# Side-chain changes in a nanobody against a *Xenorhabdus budapestensis* fimbrial adhesin

The target was a fimbrial adhesin protein from *Xenorhabdus budapestensis*, possibly a single domain of it.

Target sequence: MLVNMGEIRASEFRGINSTAGTKDFRLEFDCDPNAKVNIILDGRPAKSGINNIWALDYNSDNVTETGIGLQILFYNQLVEIRKPIKANAKYVTHFSFPLRARYIQTHPRITPGKADVTTTITLTYE

Starting nanobody (VHH, 113 residues): DVQLQASGGGSVQAGGSLRLSCVASQNISSFYELGWYRQVPGSQRERVALINFLGESYAGSVEGRFTISRDNAKNSIYLQMNNLKPEDSAVYYCRAEDFDEYWGQGTQVTVSS

Predicted complex (target, then binder):
Amino acid sequence: MLVNMGEIRASEFRGINSTAGTKDFRLEFDCDPNAKVNIILDGRPAKSGINNIWALDYNSDNVTETGIGLQILFYNQLVEIRKPIKANAKYVTHFSFPLRARYIQTHPRITPGKADVTTTITLTYE
Amino acid sequence: DVQLQASGGGSVQAGGSLRLSCVASQNISSFYELGWYRQVPGSQRERVALINFLGESYAGSVEGRFTISRDNAKNSIYLQMNNLKPEDSAVYYCRAEDFDEYWGQGTQVTVSS
């Protein structure tokens, strides 16, 4: 699944913890009736011990820190890396989870470059 | 642009029952949260009952007496209210949320002692 974040200008950020480039997307999957499902979003954290900011993917242009990371929101709350989101198929067997992705400024200065992020999504049944 | 139409309110004596309905103008299967809130004049709206991807939840004051349900084919959500008390008197609003939130116009419930 690919979410196009578009181009984000450094001027859209207003200091550490400011955010920009919000994009809405849906995570869709099917499950058996009455299944209890855990959805786990995994990836590389921007800093050890911080579990709600994904680091940007490595590339030749981003050998040093760019000064931004990615956040994912569900239900207007920050999604935590490796923390399960629980779902129950009592009413639907096709899920369409409304998620928001946004960039967050983690350093006083931002360097230009690619801002791709890879997130691994794992579904497990209980 | 989602429209929600609430109905089913009315007057009832304490201990009685009412069933509220809310019809959405579009498919409700895509909303991750559907629910009922209530408000008395001079107070903020309070959560009564929700259905989301985690399941059903209720405010403590109504648990065991109220039941939220949905009918996806009719794009409707319901609130079955049993053993009504005077403190349940309020305007009841249905709410739906995906990326944005949408509110119904409300329906008045009045419970006399």
């Amino acid at each position: 699944m690919l979410v196009n974040m578009g181009e984000i200008r450094a001027s859209e950020f207003r200091g550490i913890n400011s955010t920009a480039g919000t994009k809405d997307f849906r995570l869709e999957f099917d499950c058996d009736p009455n299944a209890k499902v855990n959805i786990i979003l995994d990836g590389r954290p921007a800093k050890s011990g911080i579990n709600n900011i994904w680091a940007l993917d490595y590339n030749s242009d981003n050998v040093t820190e760019t000064g931004i990371g990615l956040q994912i929101l569900f239900y207007n709350q920050l999604v935590e890396i490796r923390k399960p989101i629980k779902a129950n198929a009592k009413y639907v067997t096709h899920f369409s989870f409304p998620l928001r992705a946004r960039y967050i400024q983690t350093h006083p200065r931002i360097t230009p470059g690619k801002a791709d992020v890879t997130t691994t999504i794992t579904l497990t049944y209980e | 642009d989602v429209q929600l139409q609430a109905s089913g309110g009315g007057s009832v004596q304490a201990g009685g029952s009412l069933r509220l309905s809310c019809v959405a103008s579009q498919n409700i299967s895509s909303f991750y949260e559907l629910g009922w809130y209530r408000q008395v004049p001079g107070s903020q709206r309070e959560r009564v009952a929700l259905i989301n991807f985690l399941g059903e939840s209720y405010a403590g004051s109504v648990e065991g007496r109220f039941t939220i349900s949905r009918d996806n084919a009719k794009n409707s959500i319901y609130l079955q209210m049993n053993n009504l008390k005077p403190e349940d008197s309020a305007v009841y609003y249905c709410r739906a949320e995906d990326f944005d939130e949408y509110w119904g116009q409300g329906t008045q419930v009045t419970v006399s002692s």

The site comprised target strand residues 24–26, 74, 85–88 and 94–100, and loop residues 75–76 and 90–92. Numbering was sequential along each chain, without an antibody scheme.

All structures and binding outcomes here were computed, and none was measured. Each round changed the binder's best design so far, called the parent sequence. The starting design had no reliable pose on the target.

## Round 1: p.Ile28Leu

Ile28 in CDR1, which had no assignable contacts, became its isomer leucine. The prediction was a regression from the parent sequence. The variant also lacked a reliable pose, leaving the result unexplained.

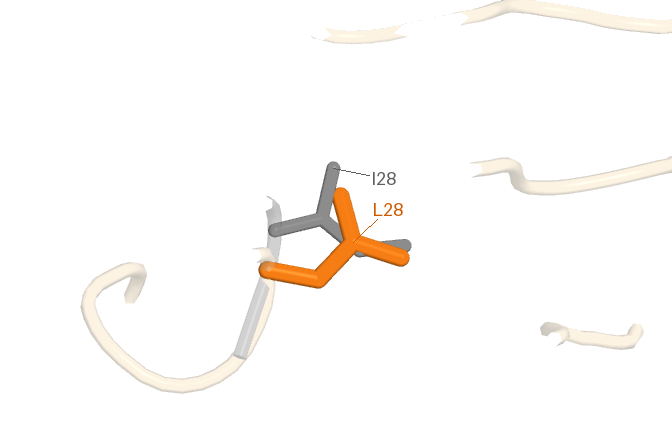
The p.Ile28Leu change, with no target residue near enough to draw; close-ups show old side chains in gray, new ones in orange and target residues in blue. Here and below, any dashes link polar atoms that lie close in one sampled model; only those that persist from model to model count as bonds in the text.

## Round 2: p.Tyr32Glu + p.Asp100Gly

CDR1 gained an acid and CDR3 lost one, both at positions without known partners. Predicted affinity turned out lower. The pose stayed uncertain, and the two effects could not be separated.

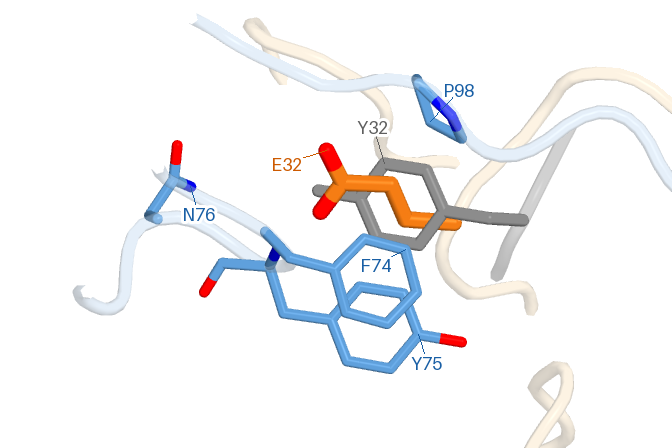
The p.Tyr32Glu change with target Phe74, Tyr75, Asn76 and Pro98.

## Round 3: p.Tyr32Asp

Tyr32, still without defined contacts, alone became aspartate. The binder was expected to grip more loosely than the parent sequence. No dependable pose emerged, but a small acid appeared a poor substitute for this ring.

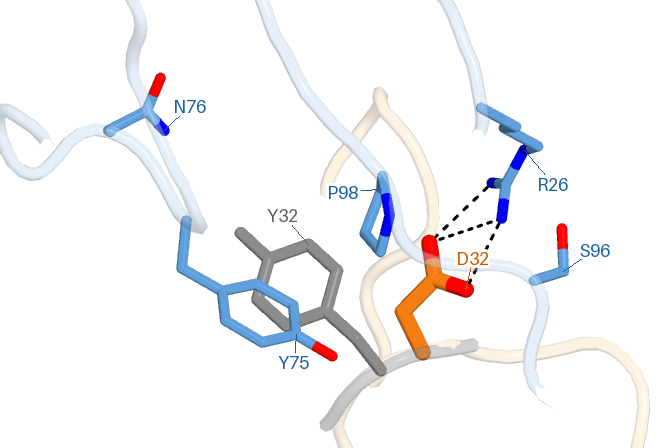
The p.Tyr32Asp change with target Arg26, Tyr75, Asn76 and Pro98.

## Round 4: p.Glu56His + p.Asp98Ser

Acids in CDR2 and CDR3, neither with established partners, were replaced together. The variant was predicted to bind worse. Its placement remained unresolved, and either change could have been responsible.

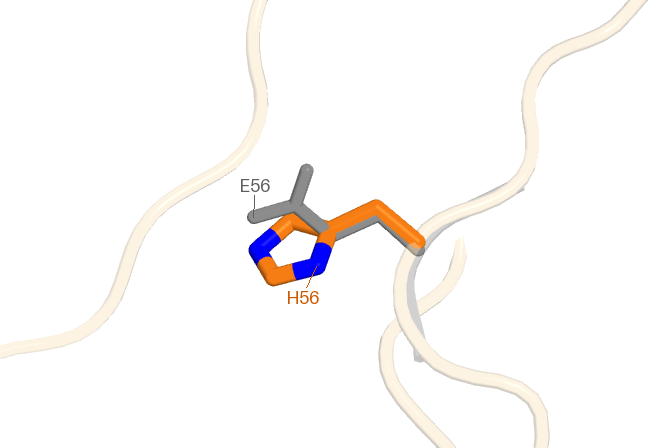
The p.Glu56His change, with the old binder laid onto the new pose and no target residue near enough to draw.

## Round 5: p.Asp98Asn

Asp98, whose contacts were unknown, became its neutral amide. By prediction, the binder plausibly bound worse. No reliable pose resulted, although the similar shapes of these residues suggested that the charge mattered.

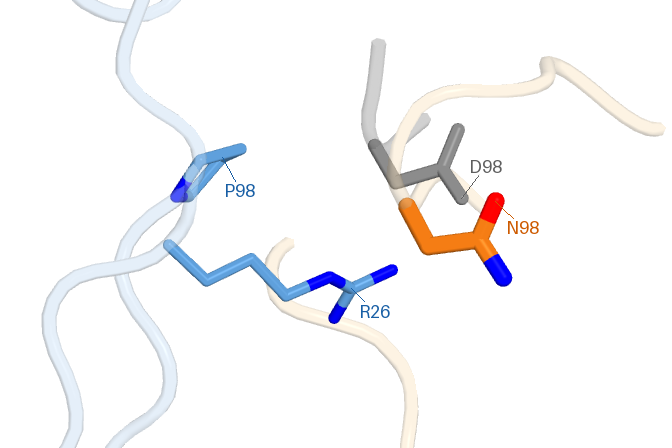
The p.Asp98Asn change with target Arg26 and Pro98.

## Round 6: p.Tyr32Arg + p.Phe53Tyr

Tyr32 became basic and Phe53 in CDR2 gained a hydroxyl; neither had defined partners. The computed result was a regression. With the pose unsettled, contacts offered no explanation.

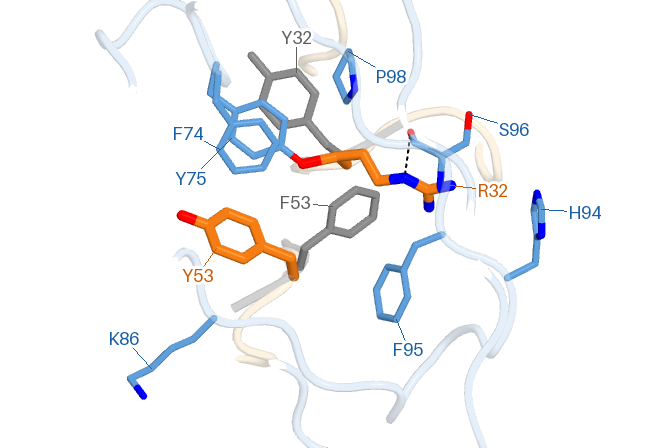
The p.Tyr32Arg and p.Phe53Tyr changes with target Phe74, Tyr75, Phe95, Ser96 and Pro98.

## Round 7: p.Tyr32Glu + p.Glu56Asp

Glutamate at position 32 was paired with a shorter acid at 56, again without known parental contacts. Modelled affinity was lower, and the binder still could not be placed with confidence.

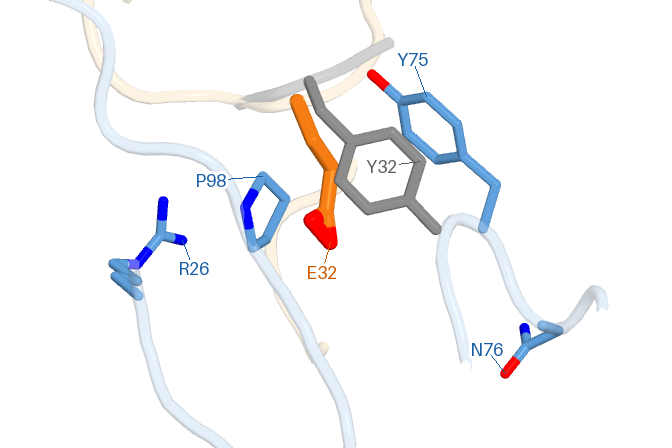
The p.Tyr32Glu change with target Arg26, Tyr75, Asn76 and Pro98.

## Round 8: p.Glu56Asp

Glu56, with no assigned contacts, was shortened by one methylene on its own. The binder was predicted to grip more tightly and became the parent sequence.

A credible pose appeared. Asp56 formed a salt bridge with target Lys90, and both hydrogen-bonded to and rested against target Tyr91. The shorter, less flexible side chain may have held its carboxylate better against this loop. Comparison with round 7 implicated Glu32 in that earlier loss.

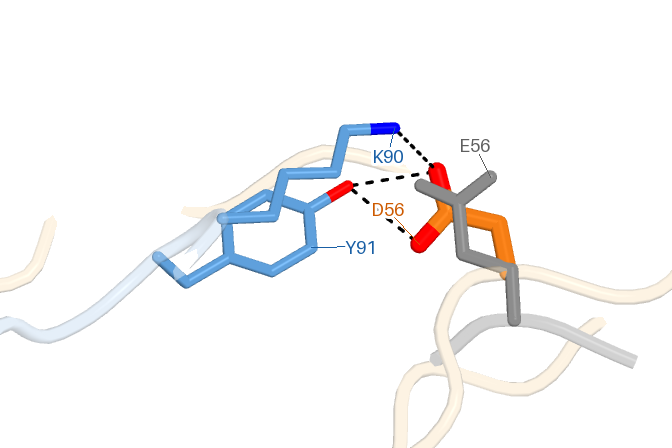
The p.Glu56Asp change with target Lys90 and Tyr91.

## Round 9: p.Ser30Thr + p.Tyr32Lys + p.Ile51Val

In CDR1, Ser30 had made a backbone hydrogen bond to target Arg26, and Tyr32 had lain against target Phe74 and Tyr75. Ile51 in CDR2 had contacted target Tyr91. The variant was predicted to bind far worse and lost its defined pose. A charge beside the target's aromatic rings may have contributed, consistent with earlier results at position 32, but no change was isolated.

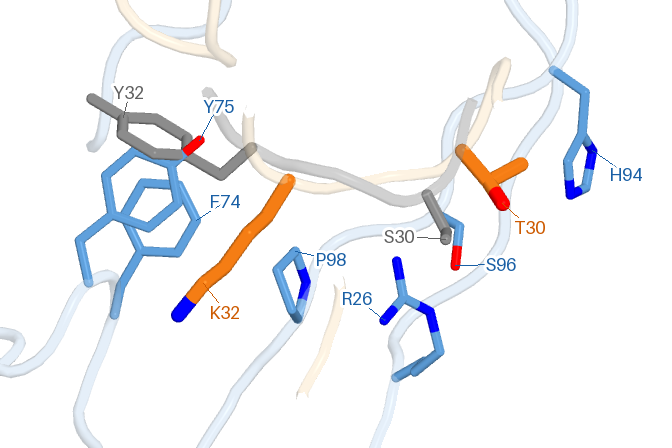
The p.Ser30Thr and p.Tyr32Lys changes with target Arg26, Phe74, Tyr75 and Pro98.

## Round 10: p.Glu33Tyr + p.Phe99Tyr

Glu33 in CDR1 had hydrogen-bonded to target Tyr75. Phe99 in CDR3 had nestled against target Asp24–Arg26 and Pro98–Arg100, with a backbone hydrogen bond to Arg100. The model indicated that the binder plausibly bound much worse, with no trustworthy pose. Either added bulk at 33 or a hydroxyl in the close surroundings of 99 could have been the cause.

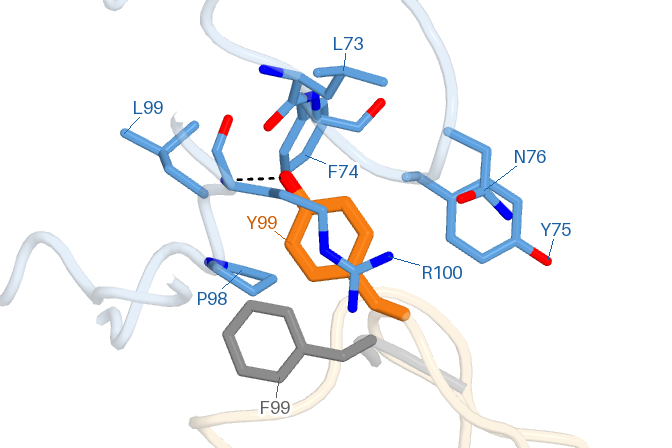
The p.Phe99Tyr change with target Phe74, Tyr75, Pro98, Leu99 and Arg100.

## Round 11: p.Asp98Gly

Asp98, which had formed a salt bridge with target Arg26 and touched target Pro98, lost its side chain. The prediction was a large regression, and the pose became uncertain. Glycine may have loosened CDR3, but loss of charge better fitted all the results, since the asparagine and serine variants had also scored behind their parent.

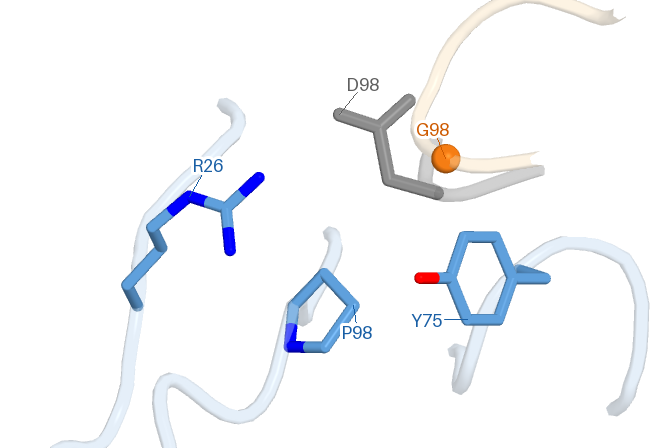
The p.Asp98Gly change with target Arg26, Tyr75 and Pro98.

## Round 12: p.Ser30Arg + p.Phe53Tyr

Ser30 had made its backbone hydrogen bond to target Arg26. Phe53 had contacted target Ala87, Phe95 and Phe97, with a main-chain hydrogen bond to target Asn88. Predicted affinity turned out higher, and both changes entered the parent sequence.

Tyr53 kept the Asn88 bond, lay along target Phe95–Phe97 and added a hydrogen bond to the backbone of target Ser96. Arg30 retained the backbone bond but brought like charge near target Arg26, while binder Asp100 lost a salt bridge to target Arg100. The new hydroxyl may have outweighed these costs, although it was never tested alone and had also featured in the round 6 regression.

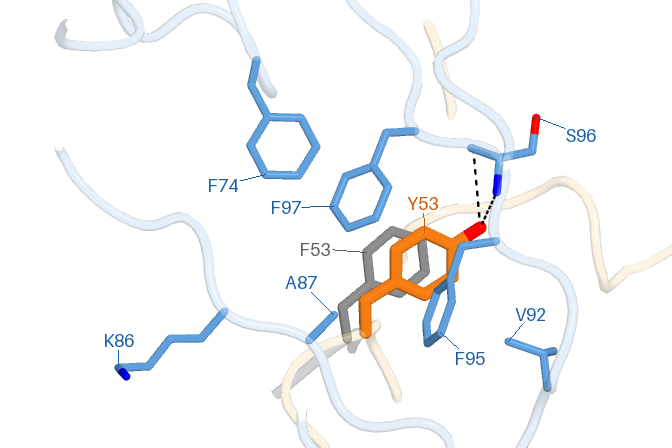
The p.Phe53Tyr change with target Ala87, Val92, Phe95, Ser96 and Phe97.

## Round 13: p.Asp56Trp + p.Glu97Trp

Asp56 had engaged target Lys90 and Tyr91, and Glu97 in CDR3 had rested on target Tyr75. With both replaced by tryptophan, the binder was expected to grip far more loosely. No reliable pose remained. Removal of the Lys90 salt bridge was a likely contributor, though either bulky ring might also have crowded the interface.

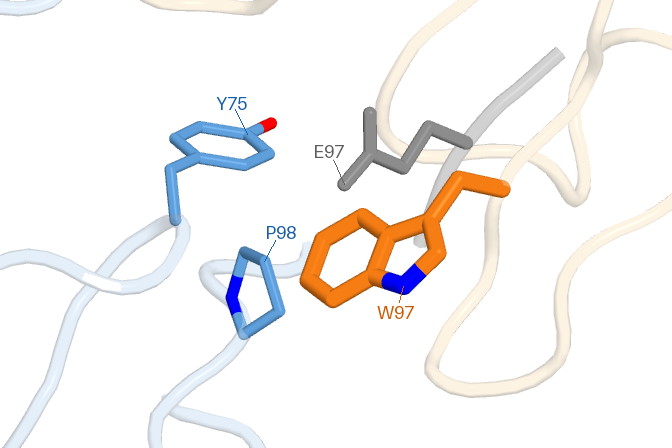
The p.Glu97Trp change with target Tyr75 and Pro98.

## Round 14: p.Ser29Met + p.Tyr32Phe + p.Leu54Phe

Ser29 in CDR1 had only grazed target Val92. Tyr32 had contacted target Phe74, Tyr75 and Pro98, and Leu54 in CDR2 had leaned on target Lys86. The variant was predicted to bind far better and became the parent sequence.

Met29 now packed against target Val92, as did binder Tyr53. Phe32 kept the same partners without a hydroxyl, and Phe54 reached target Phe74 and Ile85 as well as Lys86. Greater burial of nonpolar surface probably explained the gain, which belonged to the combination.

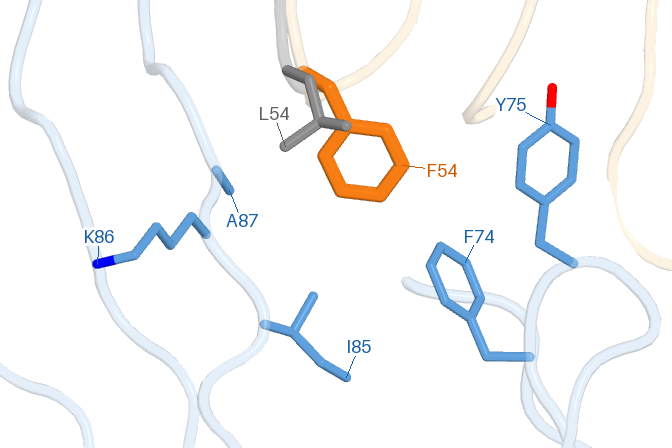
The p.Leu54Phe change with target Phe74, Ile85 and Lys86.

## Round 15: p.Met29Leu

Met29, which had rested on target Val92, became leucine. By prediction, the binder plausibly bound about the same, and methionine was retained. Leu29 preserved the contact, suggesting that either nonpolar shape suited this spot.

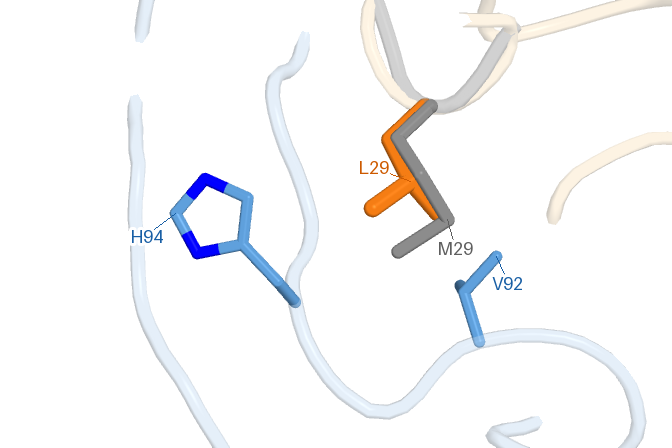
The p.Met29Leu change with target Val92 and His94.

## Round 16: p.Tyr53Lys + p.Asp100Glu

Tyr53 had covered target Val92 and Phe95–Phe97 and hydrogen-bonded to the backbones of Asn88 and Ser96. Asp100 had only brushed target Arg100. The computed result was a large regression, without a credible pose. Exchanging a well-packed ring for a charged chain seemed the likelier cause, but a contribution from Glu100 could not be excluded.

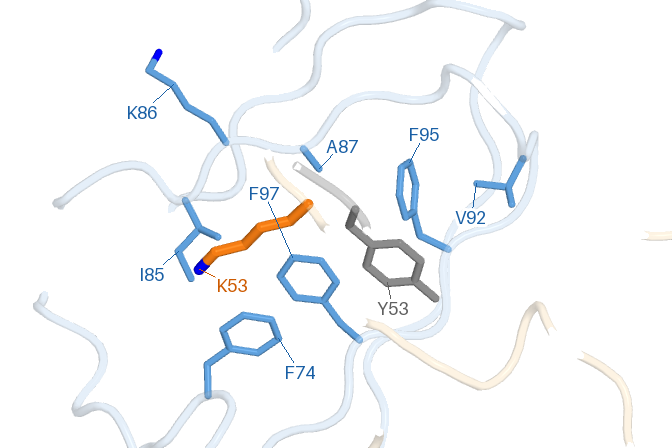
The p.Tyr53Lys change with target Ala87, Val92, Phe95 and Phe97.

## The resulting design

The best design came from round 14 and carried p.Ser29Met + p.Ser30Arg + p.Tyr32Phe + p.Phe53Tyr + p.Leu54Phe + p.Glu56Asp. It was predicted to bind far better than the starting nanobody, with moderate confidence in the interface.

Final sequence: DVQLQASGGGSVQAGGSLRLSCVASQNIMRFFELGWYRQVPGSQRERVALINYFGDSYAGSVEGRFTISRDNAKNSIYLQMNNLKPEDSAVYYCRAEDFDEYWGQGTQVTVSS

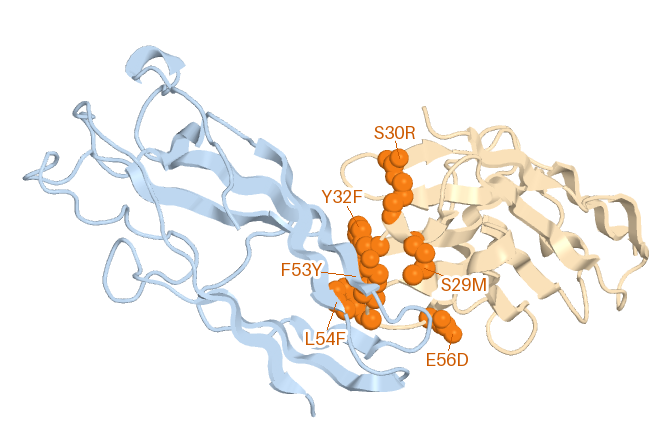
The final complex, with the target in pale blue, the binder in pale orange and side chains differing from the start as orange spheres.

## What the predictions favored at this site

The predictions favored aromatic packing supported by well-placed acids. Binder Phe32 and Phe54 shared target Phe74, Tyr53 lay along target Phe95–Phe97, and Phe99 contacted the strands bearing target Phe25 and Leu99. Methionine or leucine at binder position 29 suited target Val92.

Aspartate was preferred at binder positions 56 and 98, opposite target Lys90 and Arg26. Binder Glu33 hydrogen-bonded to target Tyr75, while Ile51 and framework Arg70 and Asn72 engaged target Tyr91. The value of binder Arg30 remained uncertain.

The predictions argued against charge at binder position 32 and against neutralizing Asp98. Lysine at 53, tryptophans at 56 and 97, and tyrosines at 33 and 99 were also disfavored, though only as parts of combined changes.